The target is the addiction module toxin RelE from the Parcubacteria group.

Target sequence: MLCAIKTKTFEKSLKKLKSSGQLKEAIKLDIERIINLLENEEKLPIEYRDHALTGDYIGQMECHIRGDLLLIYKIQKDQLVLVLVDIGTHSYLFG

Starting minibinder sequence: MSKYERLARDFMRFAKREGISTPVQASRAAKTFADENGNLEDAEEVLRFARHAMAAFRRYLRRRAGLPPNQ

This is the structural model for those sequences.
């Protein structure tokens, strides 16, 4: 089991989504489901299309929450940590 | 001393006081400390804290068991 730790970057990005009205109830439920599955070290359902990032983001993972919204995270099993790195649309994150 | 080392030291004081004795308990305590006391900007800072905290916790468990450090 892993414990999710939020970065300040993630919190700021989440706050932006909330203030812009993009954090609808269905999206909140998807985020909670994804985090719970990752904390329990379970495979994400295929609809979340999780995959490893490359280049400057090597070691980080991406999954698709809903629509064009992405969660960026990193698993560090030897420290029992799930890092919530960032959240946002592809253009916001990678621009 | 780095902020991650100070935060890990403070975490270890808490862990000892609360009788935390398993890696899962330590991970939960580290999350709590990061939420309340860490101003950890990005993944690198979070992982640096986590590494220091877990290393300190492993050293503590080994000392309680009478083992030398890093064995």
């Amino acid at each position: 089991m892993l414990c999710a730790i939020k970065t300040k970057t993630f919190e700021k990005s989440l706050k932006k989504l909330k203030s812009s009205g993009q954090l609808k109830e269905a999206i909140k439920l998807d985020i909670e489901r994804i985090i719970n599955l990752l904390e329990n070290e379970e495979k994400l359902p295929i609809e979340y299309r999780d995959h490893a990032l490359t280049g400057d983001y090597i070691g980080q993972m991406e999954c698709h929450i809903r629509g064009d919204l992405l969660l960026i995270y990193k698993i560090q099993k030897d420290q029992l940590v799930l890092v919530l790195v960032d959240i946002g649309t592809h253009s916001y994150l990678f621009g | 001393m780095s902020k991650y080392e100070r935060l890990a030291r403070d975490f270890m004081r808490f862990a000892k006081r609360e009788g935390i004795s398993t890696p899962v308990q330590a991970s939960r305590a580290a999350k709590t400390f990061a939420d309340e006391n860490g101003n950890l900007e990005d993944a690198e800072e979070v992982l640096r804290f986590a590494r220091h905290a877990m290393a300190a916790f492993r050293r503590y468990l080994r000392r309680r068991a009478g083992l030398p450090p890093n064995q």

All structures and binding changes described here are computational predictions, not experimental observations.

## Design 1: V24A

Val24, in the binder's second helix, grazes the target's Leu80. Introducing V24A decreases the predicted affinity, so the starting design remains the parent. Alanine makes no lasting contact with the target, which suggests that even this light hydrophobic touch is useful.

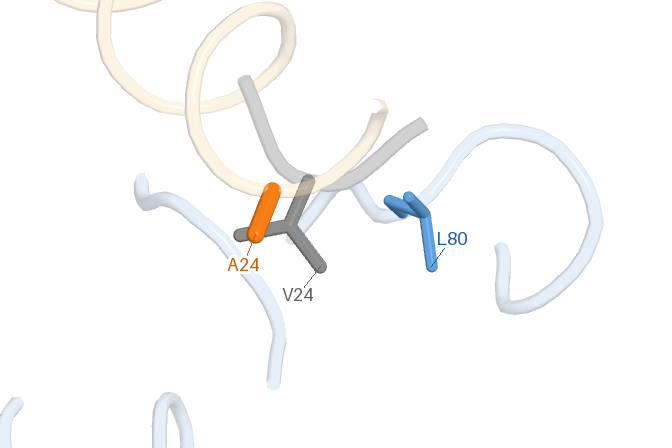
V24A beside the target's Leu80, with the old side chain in gray, the new one in orange and target residues in blue. The close-ups each come from a single predicted structure, whose polar contacts are dashed; only those that persist from model to model count as bonds in the text.

## Design 2: L40E and E41T

The binder's loop residues Leu40 and Glu41 form backbone hydrogen bonds with the target's Lys8. Glu41 also bonds to Thr9 and forms a salt bridge with Lys12. With L40E and E41T, predicted binding goes down sharply, and the parent is kept. The complex cannot be modelled reliably. Losing the salt bridge or reshaping the loop could be responsible, but the two mutations cannot be judged separately.

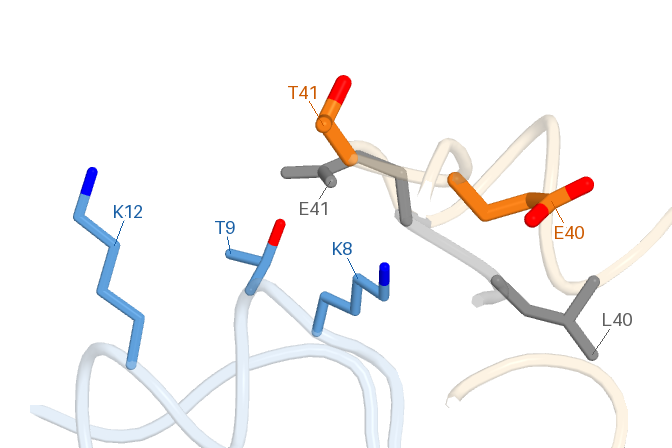
L40E and E41T with the target's Lys8, Thr9 and Lys12.

## Design 3: R58F

Arg58, in the binder's third helix, lightly touches the target's Asp78 and Gln79. Given R58F, modelled binding drops, and the mutation is discarded. Phenylalanine finds no steady partner. A rigid aromatic ring may be poorly suited to this polar edge of the site.

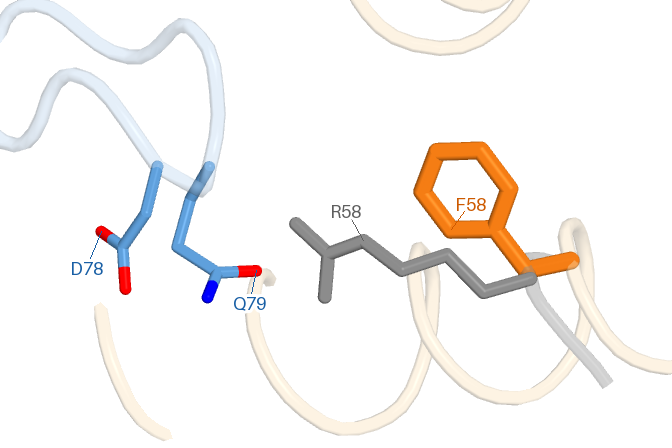
R58F near the target's Asp78 and Gln79.

## Design 4: D35E and L47M

Asp35 in the binder's second helix brushes the target's Lys6, while Leu47 in the third rests against Lys74, Gln76 and Val83. The binder with D35E and L47M is predicted to bind much more avidly, and it becomes the parent.

Glu35 has no stable target contact, and Met47 keeps Lys74 and Gln76 but leaves Val83. Elsewhere, the binder's Ala50 settles against Gln79, and its Ser27 loses a hydrogen bond to the Leu80 backbone. The helices may be seated a little differently, but the contacts neither explain so large a gain nor show which mutation supplies it.

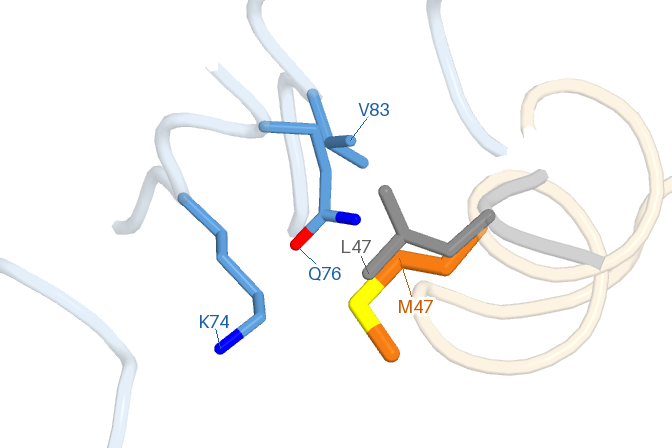
L47M with the target's Lys74, Gln76 and Val83.

## Design 5: R51Y

Arg51, in the binder's third helix, lies against the target's Gln79. Following R51Y, the binder is expected to bind more tightly, and this design is the new parent. Tyr51 only skims Gln76 and Gln79, but the binder's Met47 backbone now hydrogen-bonds to Gln76 and its Ala50 reaches Val81. The benefit may be indirect, with a ring in place of the long, charged arginine letting the helix sit better.

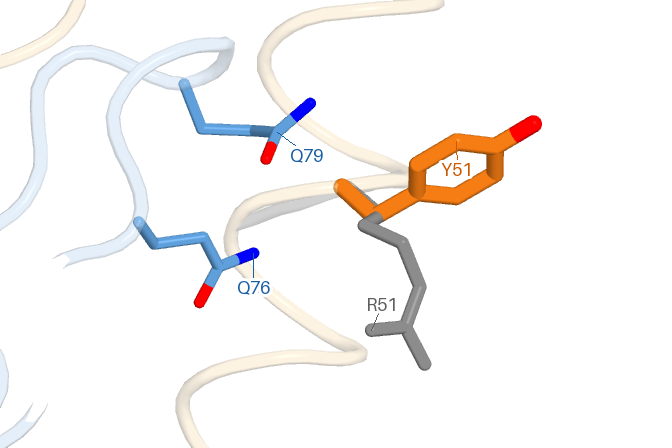
R51Y beside the target's Gln76 and Gln79.

## Design 6: S27N and A43M

Ser27 in the binder's second helix contacts the target's Leu80, and Ala43 in the third contacts Val85. Between the parent and the variant with S27N and A43M, the parent is by far the better predicted binder and is retained. The variant yields no trustworthy bound structure. Both mutations enlarge small interface residues, so crowding is plausible, though this design alone cannot locate it.

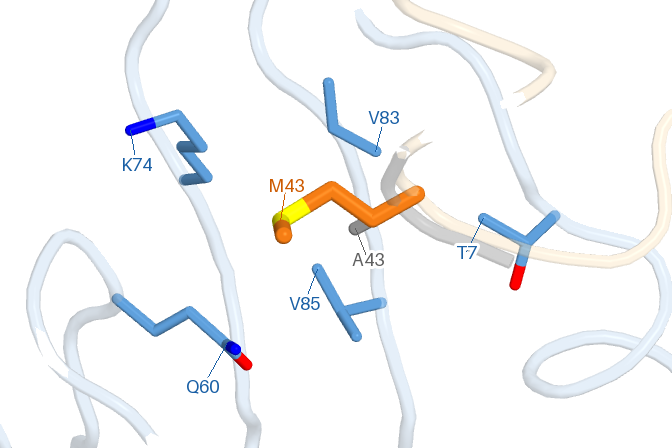
A43M among the target's Thr7, Gln60, Lys74, Val83 and Val85.

## Design 7: A30M

Ala30, in the binder's second helix, just reaches the target's Ile5. Introducing A30M increases the computed affinity, and the mutation is carried forward in a new parent. Met30 lightly touches both Ile5 and Val81. The binder's Ser27 regains its hydrogen bond to Leu80, while its Ala50 moves off Val81. A flexible, nonpolar side chain probably helps fill the space over these hydrophobic strand residues.

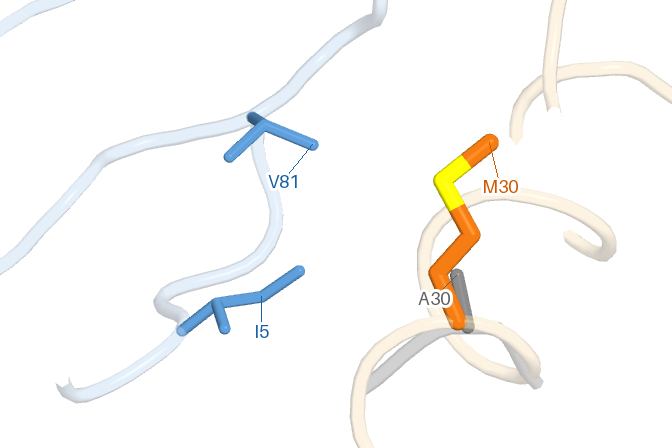
A30M with the target's Ile5 and Val81.

## Design 8: S27W

The binder's Ser27 sits against the target's Leu80 and hydrogen-bonds to its backbone. With S27W, predicted binding goes down steeply, so the parent stays.

Tryptophan keeps the hydrogen bond and spreads over Met1, Leu2, Cys3 and Leu80. However, the binder's Lys31 leaves Cys3, its Ala43 leaves Val85, and its Glu41 trades a backbone hydrogen bond with Lys8 for simple packing. The large ring seems to gain local contact by pushing the rest of the binder out of place.

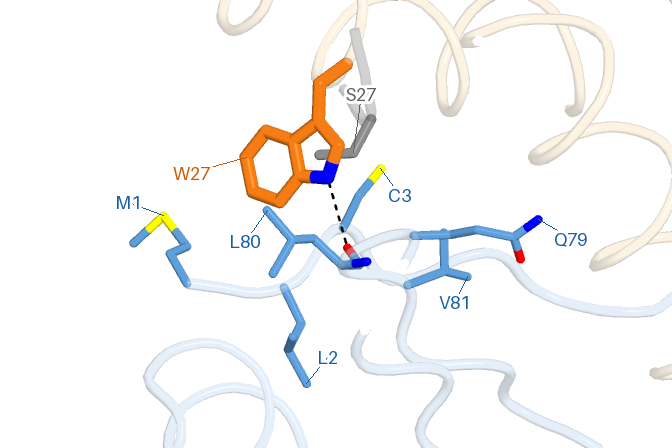
S27W amid the target's Met1, Leu2, Cys3, Gln79, Leu80 and Val81.

## Design 9: S27A

S27A removes the hydroxyl from the same binder serine, which bonds to the target's Leu80 backbone. Modelled binding stays about level, and the parent keeps serine. Alanine nestles against Cys3 and Leu80 without the hydrogen bond, suggesting that small size matters more here than the hydroxyl.

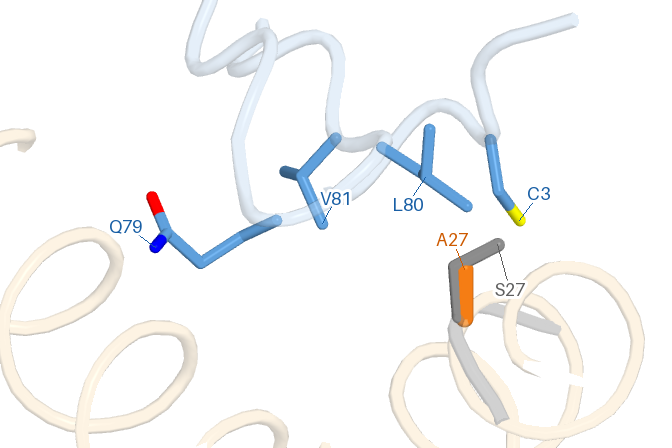
S27A with the target's Cys3, Gln79, Leu80 and Val81.

## Design 10: A43G

Ala43, in the binder's third helix, rests on the target's Val85. The A43G binder is predicted to bind about as avidly as the parent and is not adopted. Glycine makes only glancing contact with Thr7, Val83 and Val85, so the alanine methyl group apparently contributes little.

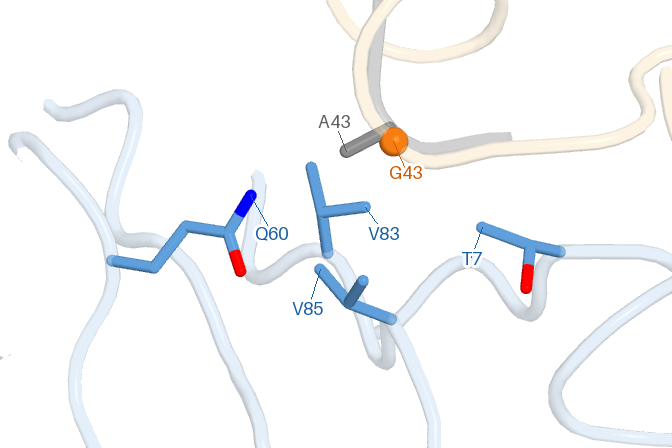
A43G near the target's Thr7, Gln60, Val83 and Val85.

## Design 11: S27F

S27F puts a phenyl ring where the binder's serine contacts and hydrogen-bonds to the target's Leu80. Following this mutation, the binder is expected to bind far less tightly, and the parent is unchanged. No dependable binding pose emerges. As with tryptophan, the likely problem is too much bulk.

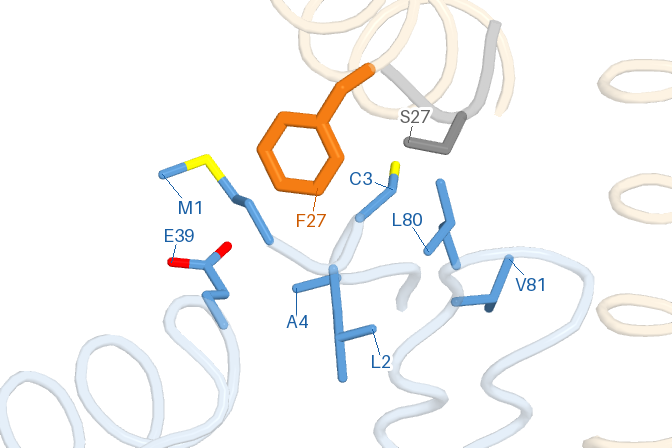
S27F with the target's Met1, Leu2, Cys3, Ala4, Glu39, Leu80 and Val81.

## Design 12: A50F

Ala50, in the binder's third helix, lies against the target's Gln79. Of the parent and the A50F variant, the better predicted binder is the parent, which is kept.

Phenylalanine adds contact with Ile5 and Val81, and the binder's Lys31 and Glu41 pick up some packing. Yet the binder's Leu40 and Met47 lose their backbone hydrogen bonds to Lys8 and Gln76, and its Val46 leaves Thr7. The ring may act as a wedge that shifts the helix and the loop before it.

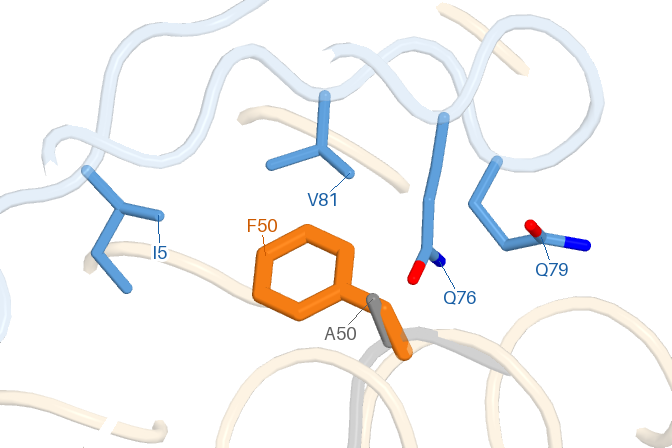
A50F with the target's Ile5, Gln76, Gln79 and Val81.

## Design 13: S27N

S27N now appears alone, replacing the binder's serine that hydrogen-bonds to the target's Leu80. Introducing it greatly decreases the predicted affinity, and the parent stands.

Asparagine contacts Cys3 and Leu80 and bonds to the backbones of Gln79 and Leu80, while the binder's Met47 loses its bond to Gln76. These contacts do not account for so large a loss, though even modest growth may strain this spot. S27N could by itself explain the result of design 6.

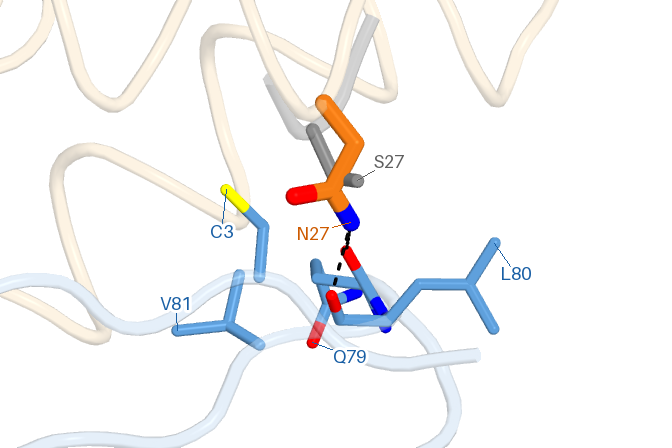
S27N with the target's Cys3, Gln79, Leu80 and Val81.

## Design 14: K31I

Lys31, in the binder's second helix, leans on the target's Cys3. With K31I, computed binding goes down, and lysine is retained. Isoleucine touches Cys3, Ala4 and Ile5, and the binder's Ser27 also reaches Cys3, so the contacts offer no clear explanation. A stiff, branched side chain may suit the strand's polar backbone less well than a flexible lysine.

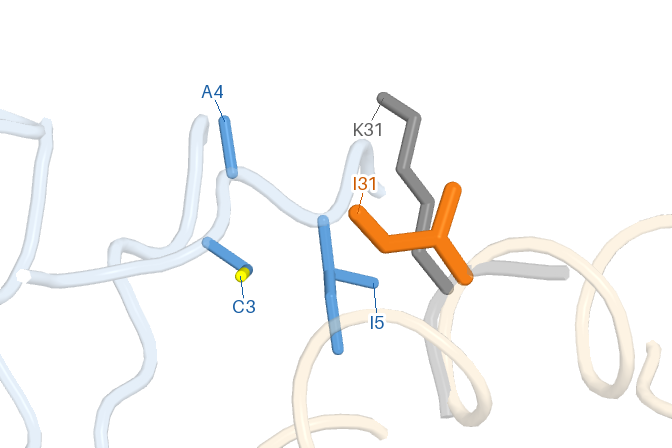
K31I along the target's Cys3, Ala4 and Ile5.

## Design 15: A43L

A43L enlarges the binder's alanine that sits on the target's Val85. Predicted binding stays roughly level, and the parent is kept. Leucine reaches Gln60, Lys74, Val83 and Val85 to no net benefit. Since glycine is also tolerated, this position seems permissive, which further points to S27N as the trouble in design 6.

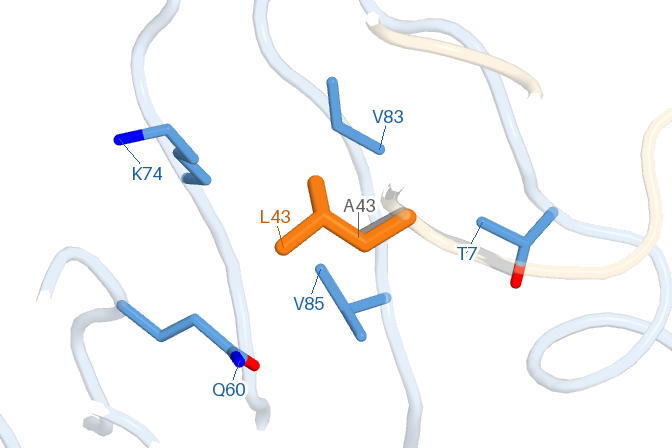
A43L among the target's Thr7, Gln60, Lys74, Val83 and Val85.

## Design 16: Y51H

The binder's Tyr51 skims the target's Gln76 and Gln79. The Y51H variant is expected to bind about as avidly as the parent, which keeps tyrosine. Histidine only brushes Gln79. The gain in design 5 therefore probably comes from having a ring here, or from removing arginine, more than from anything unique to tyrosine.

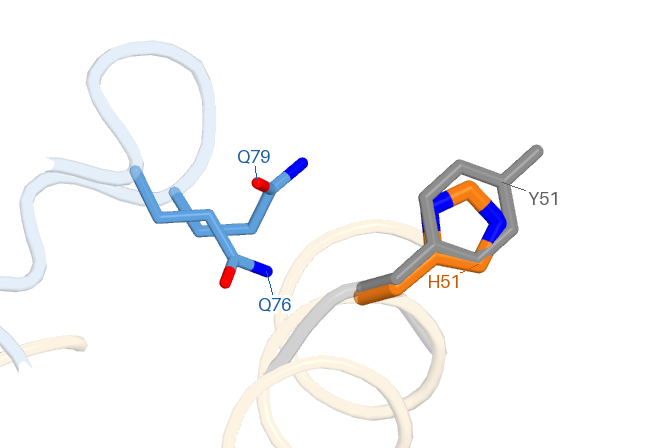
Y51H beside the target's Gln76 and Gln79.

## Design 17: M47I

The binder's Met47 lies against the target's Lys74 and Gln76, with a backbone hydrogen bond to the latter. Following M47I, the binder is predicted to bind about as tightly, and methionine stays. Isoleucine preserves the packing but not the hydrogen bond. That bond appears dispensable, and either side chain can evidently cover the nonpolar stems of these target residues.

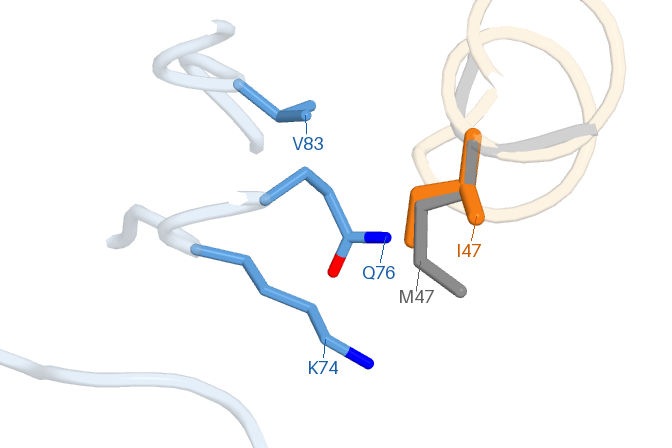
M47I with the target's Lys74, Gln76 and Val83.

## Design 18: R58M

In the current parent, the binder's Arg58 hydrogen-bonds to the backbone of the target's Asp78. Neither the parent nor the R58M variant is the clearly better predicted binder, so the parent remains. Methionine makes no persistent target contact. Arginine's charge and hydrogen bond thus seem optional, and the penalty in design 3, on an earlier parent, more likely reflects phenylalanine's shape.

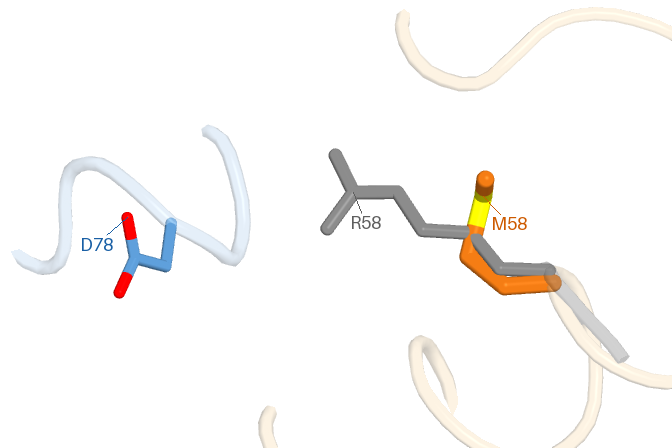
R58M near the target's Asp78.

## Design 19: E41D and M54L

The binder's Glu41 bonds through its backbone to the target's Lys8 and Thr9 and forms a salt bridge with Lys12. Its Met54, in the third helix, rests on Gln79. Introducing E41D and M54L greatly decreases the predicted affinity, and both are discarded.

Asp41 keeps the backbone bonds, but its salt bridge is with Lys8 instead of Lys12. Leu54 still contacts Gln79, and the binder's Met47 loses its bond to Gln76. The shorter acid may fail to reach Lys12, but branching at position 54 could equally contribute.

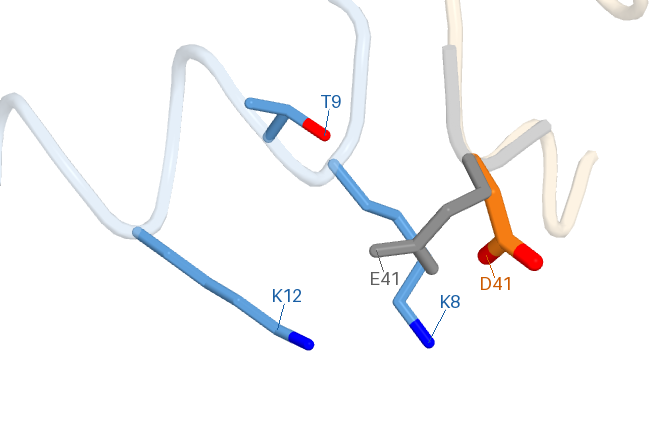
E41D with the target's Lys8, Thr9 and Lys12.

## The final design

The best design overall is design 7, which carries A30M, D35E, L47M and R51Y. It is predicted to bind far better than the starting design, with a confidently modelled interface.

Final sequence: MSKYERLARDFMRFAKREGISTPVQASRAMKTFAEENGNLEDAEEVMRFAYHAMAAFRRYLRRRAGLPPNQ

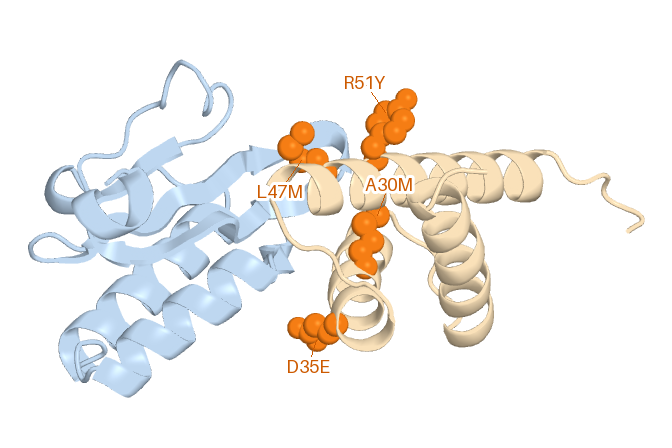
The final complex, with the target in pale blue, the binder in pale orange and the side chains that differ from the start as orange spheres.

## What this target wants

The predictions favor two helices laid over the target's strands, with the connecting loop bonded to the backbone of Lys8 and Thr9. Keep the binder's Leu40 and Glu41, the latter paired with the target's Lys12. Both designs that alter Glu41 fare much worse, although each includes a second mutation.

In the binder's second helix, the predictions favor serine or alanine at position 27, against the target's Leu80, and strongly disfavor asparagine, phenylalanine and tryptophan. Flexible methionine suits position 30, over Ile5 and Val81. Valine is preferred to alanine at 24, and lysine to isoleucine at 31. The binder's Arg28 also contacts Cys3 but is untested.

In the third helix, the binder's Val46, also untested, covers the target's Ile5, Thr7 and Val83. Methionine or isoleucine suits position 47, against Lys74 and Gln76, though the large predicted gain with Met47 is shared with Glu35. Around the target's Gln79, the predictions favor alanine over phenylalanine at 50, tyrosine or histidine at 51, and retaining Met54. Position 43 accepts glycine, alanine or leucine, and position 58 accepts arginine or methionine but disfavors phenylalanine.

Above all, avoid adding bulk at positions 27 and 50, where extra local contacts come with weaker predicted binding.